Nanobody variants against bacterial holo-[acyl-carrier-protein] synthase

Target sequence: MIIAIGIDLIEISRIEEVFSRQGERFARRVFTDAEVEYCEARASRFASYAARFAAKEAAMKALGTGWADGIAWRDIEVVRDERGTPSLELRGRALARLAEVGASKAHLSLTHSNDLAMAQVILEA

Starting nanobody sequence: DVQLVESGGGSVQAGGSLRLSCAASGKTSSLKGMGWFRQAPGKEREGVAAGERSSGRTYYADSVKGRFTVSLDNAENTVYLQMNSLKPEDTALYYCAAATYVYTRPYDDLLYKYWGQGTQVTVSS

Predicted complex (target, then binder):
Amino acid sequence: MIIAIGIDLIEISRIEEVFSRQGERFARRVFTDAEVEYCEARASRFASYAARFAAKEAAMKALGTGWADGIAWRDIEVVRDERGTPSLELRGRALARLAEVGASKAHLSLTHSNDLAMAQVILEA
Amino acid sequence: DVQLVESGGGSVQAGGSLRLSCAASGKTSSLKGMGWFRQAPGKEREGVAAGERSSGRTYYADSVKGRFTVSLDNAENTVYLQMNSLKPEDTALYYCAAATYVYTRPYDDLLYKYWGQGTQVTVSS
């Protein structure tokens, strides 16, 4: 049963602008070490970062979180499954919130084209 | 190219009220949201309250819910923070901030592009 859906669209250049202002501080707060390692190895590193940021935003929308939910950006990680397909791993407060809304799985799809990155998250019971 | 100027800070006894103002000037049409942050000595800067310009939606930290009210005056490009029932732990330097994009985490200071100088609020017991 579908519990909720979240989608996010973001400009890759917007993510690049945040990196130029905040540098490593942004990376450390938002992305896991594994995510940074993966993105820095890509030719289109900002597209990879933007897609992962969009994934975290889409997940937050699907979870329906408020201001003080205690969910850290890093609690929502984009990982790769056995086939190399991007998927979500939720930890800590994000995982607890998933159970609170009555879901057991979070599904992810990513894409990017030109200056746009998009992610969709579906929560399933 | 956007300047933010805070005012209204000062000293007050516990239980008292203050109203902060933040006037934006310059290329204000690009702004999508405005918010208030605070930093007490020896502590990290934290989000207090925020508002989205187009939707009018507002957000509050749990520690200030029911006591503080954020409001926006789009005609005057001004955001206000009405602070009631003030406590000594509200003592901090209060900053106005503005963003050109709306994100799911309005309390995350990394995503705000423009910042004011800060106005001191001191609450004595």
């Amino acid at each position: 049963m579908i519990i909720a859906i979240g989608i996010d669209l973001i400009e890759i250049s917007r993510i690049e602008e945040v990196f130029s202002r905040q540098g490593e501080r942004f990376a450390r707060r938002v992305f896991t070490d594994a995510e940074v390692e993966y993105c820095e190895a890509r030719a289109s590193r900002f597209a990879s970062y933007a897609a992962r940021f969009a994934a975290k935003e889409a997940a937050m929308k699907a979870l329906g979180t408020g201001w003080a939910d205690g969910i850290a950006w890093r609690d929502i990680e984009v990982v790769r499954d056995e086939r190399g397909t991007p998927s979500l791993e939720l930890r800590g407060r994000a995982l607890a919130r998933l159970a609170e809304v009555g879901a057991s799985k979070a599904h992810l799809s990513l894409t990017h084209s030109n200056d746009l990155a998009m992610a969709q998250v579906i929560l399933e019971a | 190219d956007v300047q933010l100027v805070e005012s209204g800070g000062g000293s007050v006894q516990a239980g008292g009220s203050l109203r902060l103002s933040c006037a934006a000037s310059g290329k204000t049409s690009s702004l999508k949201g405005m918010g208030w942050f605070r930093q007490a000595p020896g502590k990290e800067r934290e989000g207090v309250a925020a508002g989205e310009r187009s939707s009018g939606r507002t957000y509050y930290a749990d520690s200030v819910k029911g006591r503080f009210t954020v409001s926006l005056d789009n005609a005057e490009n001004t955001v206000y923070l009405q602070m009631n029932s003030l406590k000594p732990e509200d003592t901090a330097l209060y900053y106005c901030a503005a963003a050109t994009y709306v994100y799911t985490r309005p309390y995350d200071d990394l995503l705000y592009k423009y910042w004011g100088q800060g106005t001191q609020v001191t609450v004595s017991s």

The site on the synthase was mostly helical. One side was rich in arginine (Arg14, Arg21, Arg25 and Arg29), with Glu17 and Gln22 nearby. The hydrophobic surface came from Val18, Phe26, Phe53, Met60, Trp67 and Trp73, and the site also took in Glu57 and Lys61. The starting nanobody met it mainly through CDR3, from Thr100 to Lys113, while the binder's Ala50, Tyr59 and Ala61 rested against the target's Trp67.

Numbering runs sequentially along each chain and follows no antibody scheme. Below, residues numbered 100 and above belong to the binder's CDR3, and lower numbers belong to the target unless stated otherwise. Each variant was built on the best design so far, called the reference, and compared with it. All structures and binding effects were computed rather than measured, and they may be mistaken.

Introducing Y101E gave a decline in predicted binding. The binder's Tyr101 had lain against the target's Arg14 and hydrogen bonded to the backbone of Leu9. Glutamate lost that bond and only grazed Arg14, forming no salt bridge despite the opposite charge. A ring lying along the arginine probably suited this spot better than a short acid. The starting design remained the reference.

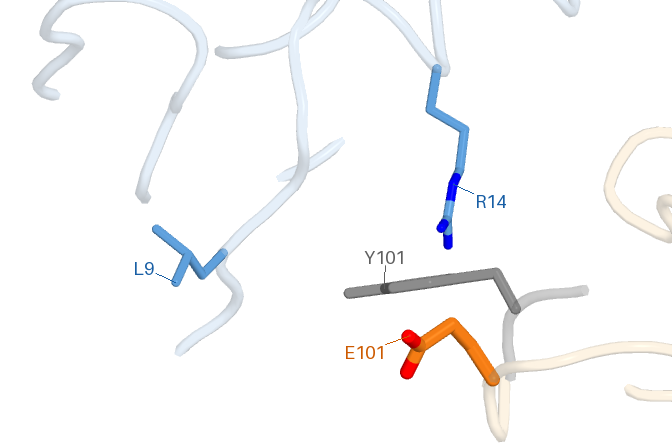
Y101E beside target Leu9 and Arg14, with the old side chain in gray, the new one in orange and target residues in blue. In every panel, a dashed line is a polar contact in that particular model; the description keeps to bonds found in a majority of the models.

The binder carrying R105L/L110I roughly matched the reference in predicted binding. Leu105 still touched the target's Met60 and Trp73 but lacked the arginine's hydrogen bond to the Ile71 backbone. Ile110 covered Gln22, Arg25, Phe26 and Arg29 just as leucine had. The preserved packing may explain the even result, although opposing effects could have cancelled. Neither swap was kept.

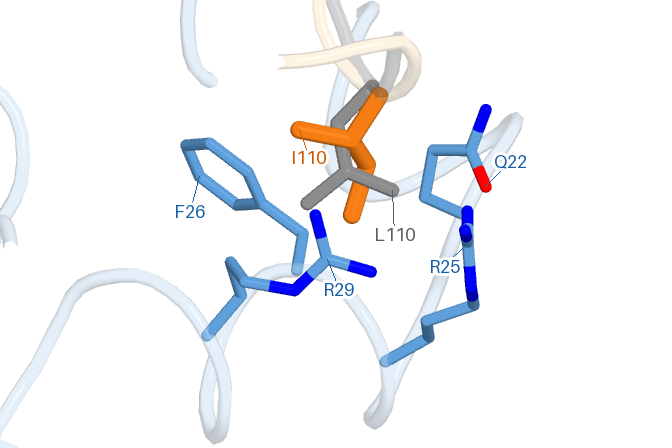
L110I with target Gln22, Arg25, Phe26 and Arg29.

According to the structural model, L110Y/L111F decreased binding. Tyr110 hydrogen bonded to the target's Arg25 and Arg29, and Phe111 reached beyond Phe26 to Val18, Phe53 and Trp73. However, the binder's Asp108 and Asp109 both lost their salt bridges to Arg29, and Tyr112 lost its backbone bond to Arg21. The larger rings seem to have gained contacts at the expense of more useful ones nearby, and the pair was dropped.

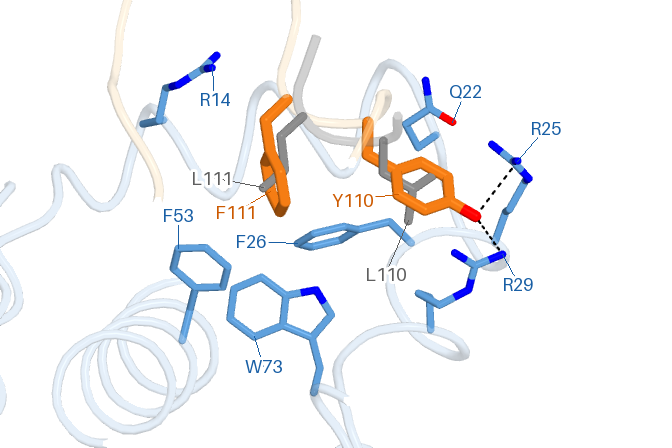
L110Y/L111F among target Arg14, Arg25, Phe26, Arg29, Phe53 and Trp73.

For Y101F/L110I, the predicted binding outlook was positive. Without its hydroxyl, residue 101 gave up the bond to the target's Leu9, but it stayed on Arg14 and also met Val18. Ile110 retained leucine's packing and added a backbone hydrogen bond to Gln22. Nearby, the Thr100 backbone bonded to Arg14, and Leu111 took over contact with Phe53 from Tyr103. A better hydrophobic fit is plausible, though neither swap was tested alone. This variant became the reference.

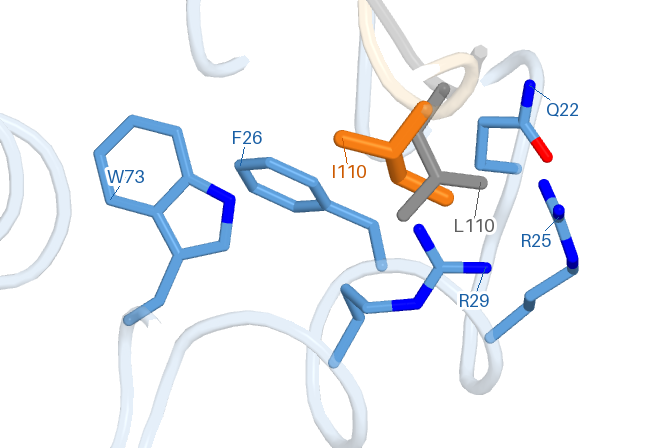
L110I with target Gln22, Arg25, Phe26, Arg29 and Trp73.

Introducing T100D/K113E brought a large decline in predicted binding. Both new acids formed salt bridges with the target's Arg14, but position 100 no longer made its backbone bond to that residue. Lys113 had paired with Glu17, whereas Glu113 put a negative charge next to it. That repulsion, along with the loss of Ile110's bond to Gln22, may have outweighed the new pairings. The reference was unchanged.

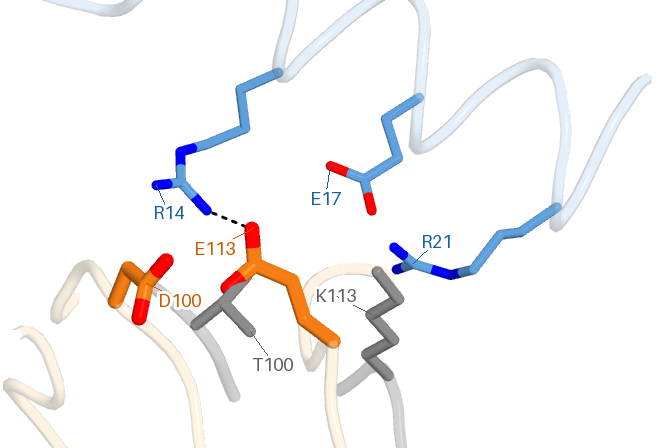
T100D/K113E near target Arg14, Glu17 and Arg21.

The variant with F101L/L111M was predicted to fall far short of the reference. Leu101 kept contact with the target's Arg14 but lost Val18. Met111 touched only Phe53, where leucine had also reached Val18 and Phe26. Both replacements were hydrophobic, so the loss suggests that shape mattered here as well as greasiness. Both were discarded.

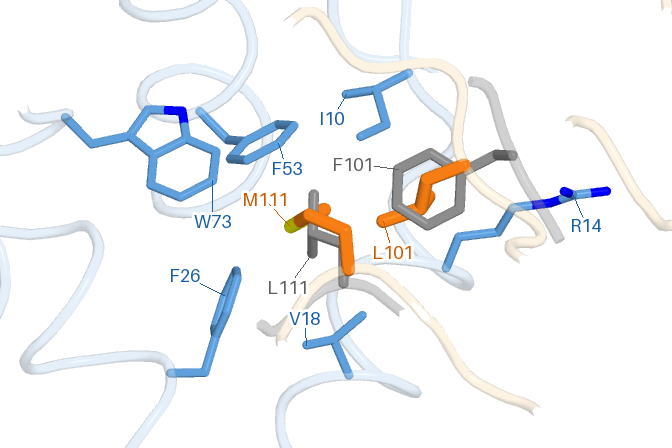
F101L/L111M with target Ile10, Arg14, Val18, Phe26, Phe53 and Trp73.

In the model, Y103M/T104F weakened binding. Met103 lost the tyrosine's contact with the target's Trp73 and only brushed Glu57. Phe104 kept the backbone bond to Glu57 and lay against Met60, Lys61 and Thr65, but it had no hydroxyl to reproduce threonine's side-chain bond to Glu57. Depriving that carboxylate of a partner was one likely cost. The variant was set aside.

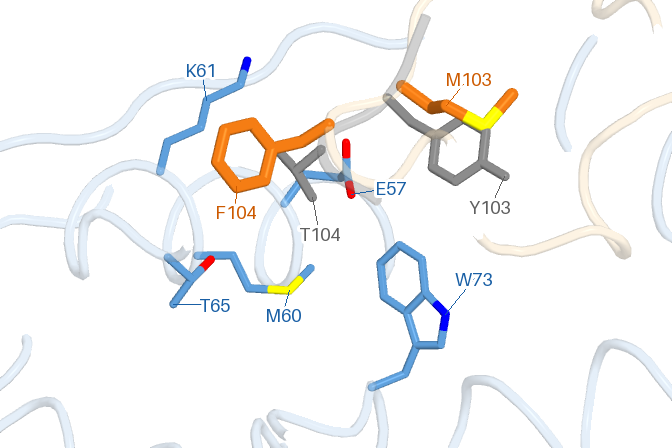
Y103M/T104F with target Glu57, Met60, Lys61, Thr65 and Trp73.

The computed outlook for T104H/D108Y was strongly negative. The binder could not be placed on the target with confidence, so there were no new contacts to interpret. In the reference, Thr104 had bonded to the target's Glu57, while Asp108 had paired with Arg29 and hydrogen bonded to Trp73. Replacing both small polar anchors with rings may have been more than the loop could accommodate. Neither swap went forward.

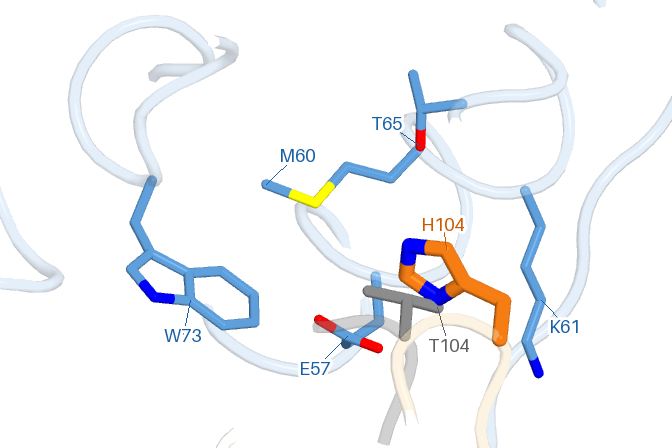
T104H with target Glu57, Met60, Lys61, Thr65 and Trp73.

Making the single swap I110M lowered predicted binding. Methionine touched the same target residues as isoleucine (Gln22, Arg25, Phe26 and Arg29), while its backbone hydrogen bond went to Arg21 instead of Gln22. These similar contacts explain little, though a branched, less flexible side chain may have seated the loop better. Ile110 stayed.

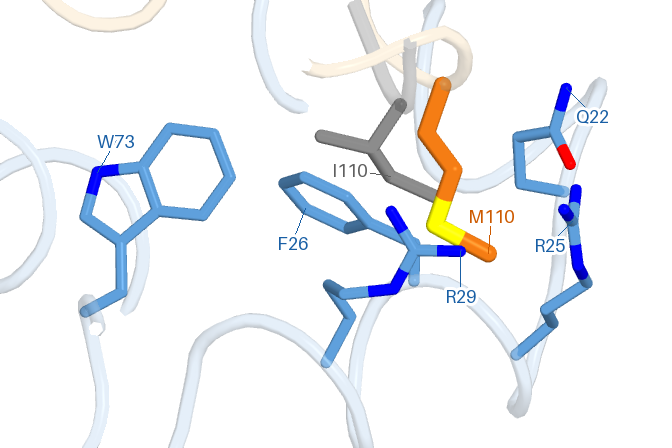
I110M against target Gln22, Arg25, Phe26, Arg29 and Trp73.

The binder with T104K/R105Y underperformed the reference by a wide margin in predicted binding. Lys104 retained the backbone bond to the target's Glu57 but lost the side-chain bond, and it lay against Lys61 without forming a salt bridge to the acid. Tyr105 kept Met60 but lost Trp73 and the bond to Ile71. Backbone bonds from Thr100 and Ile110 also disappeared, suggesting a disturbance along the loop. The reference stood.

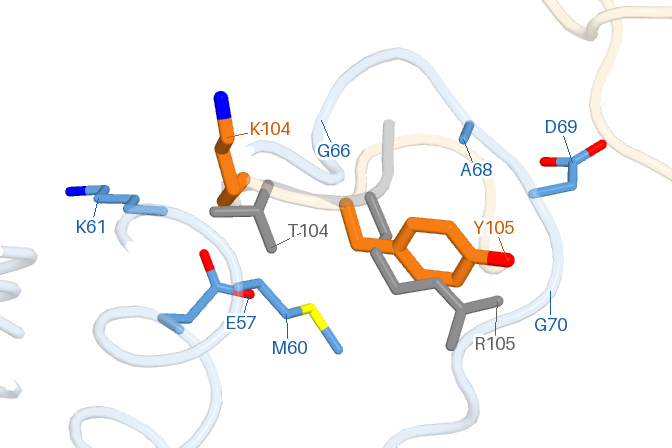
T104K/R105Y with target Glu57, Met60, Lys61 and nearby residues including Gly66 and Asp69.

According to the structural model, Y103F increased binding. Tyr103 had rested on the target's Trp73, whereas Phe103 made only a glancing contact with Glu57, so the contacts do not account for the gain. One possibility is that the hydroxyl had been costly to strip of water without a good partner. Phe103 was carried forward in the new reference.

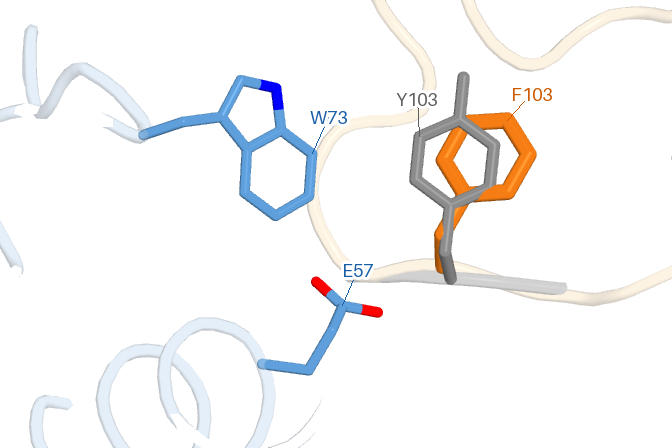
Y103F near target Glu57 and Trp73.

For T100V/Y107L, the predicted outlook was favorable. Valine, similar to threonine in shape but nonpolar, preserved the backbone bond to the target's Arg14. Leu107 made no lasting target contact, where tyrosine had touched Trp67. The binder's Tyr59 and Ala61 also left Trp67, while Arg105 gained packing against Trp67 and Ala72. The loop may have settled better around Arg105, but the credit cannot be divided between the swaps. Both entered the reference.

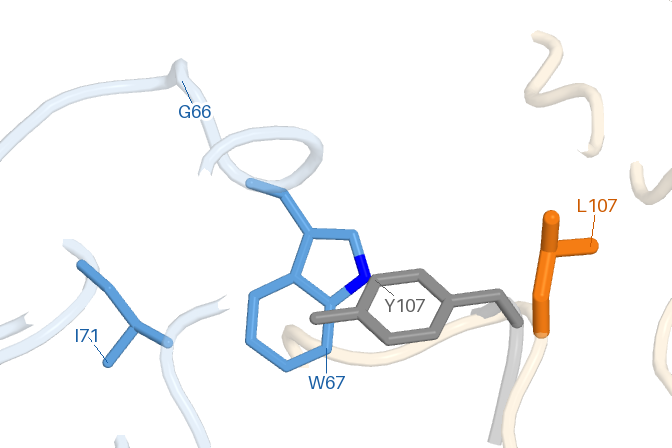
Y107L with target Gly66, Trp67 and Ile71.

Introducing F103K/D108W produced a steep drop in predicted binding, and the pose shifted. Unlike the lightly engaged Phe103, Lys103 formed a salt bridge with the target's Asp8 and bonded to the Leu9 backbone. Trp108 spread over Phe26, Arg29, Val30, Phe53 and Trp73, but the aspartate's salt bridge to Arg29 was gone, as was Val100's bond to Arg14. The added contacts apparently could not make up for the altered seating, and the variant was dropped.

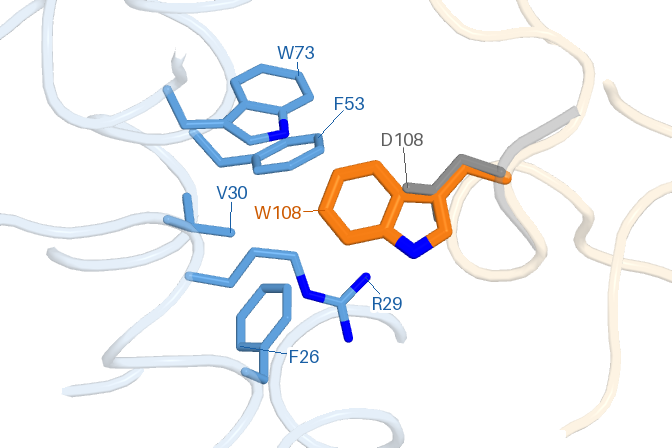
D108W with target Phe26, Arg29, Val30, Phe53 and Trp73, the old binder laid onto the new pose.

The variant carrying T104L/R105Y was predicted to bind far less well than the reference. Leu104 still touched the target's Glu57 but lost both the backbone and side-chain bonds to it, as well as contact with Met60. Tyr105 preserved most of the arginine's contacts, including the Ile71 bond, though not Ala72. The contacts point toward position 104 as the larger cost, without isolating it. Neither swap was retained.

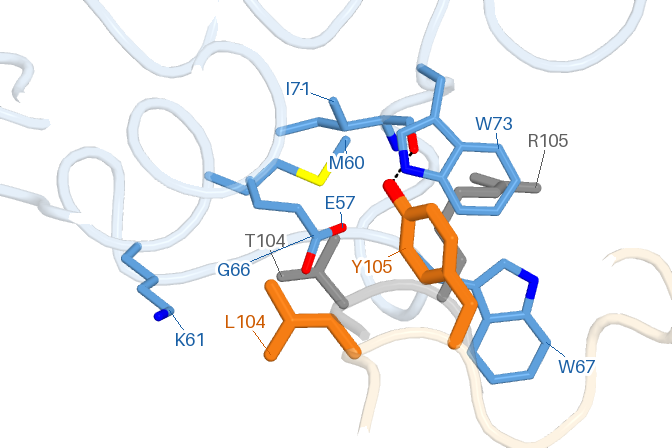
T104L/R105Y with target Glu57, Met60, Trp67, Ile71 and Trp73.

In the model, L111P sharply reduced binding. Leu111 had sat among the target's Val18, Phe26, Phe53 and Trp73, and proline held no stable contact with the target. Val100 also lost its bond to Arg14, and Arg105 came off Trp67. Proline probably both vacated the hydrophobic patch and constrained the backbone unfavorably. Leu111 was kept.

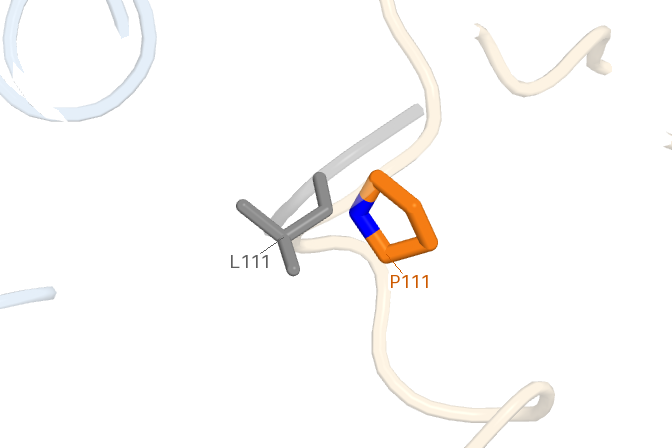
L111P with the old binder laid onto the new pose and no target residue near enough to draw.

The predicted outlook for T104P/R105G was very poor, and the binder adopted a different pose. Pro104 touched the target's Met60 and Ile71 and made a backbone bond to Trp73, but no longer engaged Glu57. Proline has neither threonine's hydroxyl nor a backbone NH to donate. Gly105 kept none of the arginine's contacts. Putting a rigid residue beside a very flexible one probably reshaped the loop, and the swaps were not adopted.

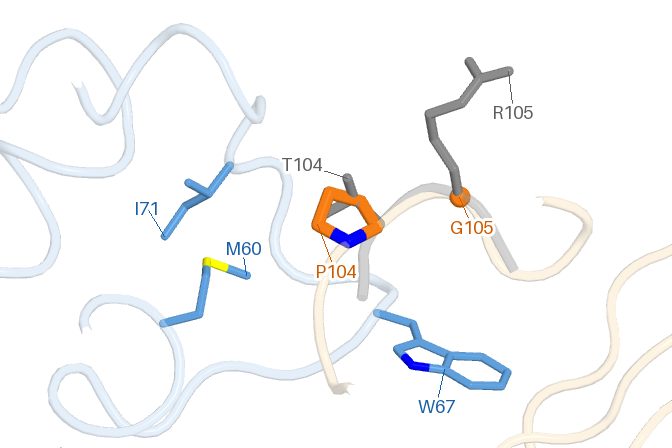
T104P/R105G with target Met60, Trp67 and Ile71, the old binder laid onto the new pose.

The best design overall carried T100V/Y101F/Y103F/Y107L/L110I. It was predicted to bind far better than the starting nanobody, and its interface was modelled with confidence.

Final nanobody sequence: DVQLVESGGGSVQAGGSLRLSCAASGKTSSLKGMGWFRQAPGKEREGVAAGERSSGRTYYADSVKGRFTVSLDNAENTVYLQMNSLKPEDTALYYCAAAVFVFTRPLDDILYKYWGQGTQVTVSS

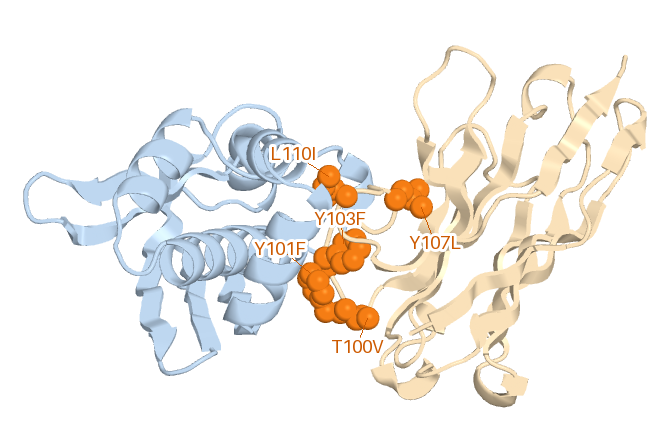
The whole final complex, with the target in pale blue, the binder in pale orange and side chains that differ from the start as orange spheres.

Taken together, the predictions favored a CDR3 that combined well-fitted hydrophobic side chains with small polar anchors. The hydrophobic part called for phenylalanine at binder position 101 against the target's Ile10, Arg14 and Phe53, isoleucine at 110 along the helix from Gln22 to Arg29, and leucine at 111 among Val18, Phe26, Phe53 and Trp73. The anchors were Thr104, bonding to Glu57 through both backbone and hydroxyl, and Asp108 and Asp109, facing Arg29 and Arg25, although Asp109 was never varied. Position 105 appeared to need enough side chain to cover Met60, Trp67 and Trp73. Arginine did this in the final design, and leucine was tolerated in one pairing. Less polar residues were favored at 103 and, as a pair, at 100 and 107.

The predictions argued against glutamate at 101, methionine at 110 and proline at 111. They also disfavored every variant that replaced Thr104 or Asp108, though each of those carried a second swap. Acids added at 100 and 113 fared poorly despite the target's many arginines, perhaps because Glu17 lay among them. Bulkier side chains that gained contacts while displacing established hydrogen bonds or salt bridges were likewise best avoided.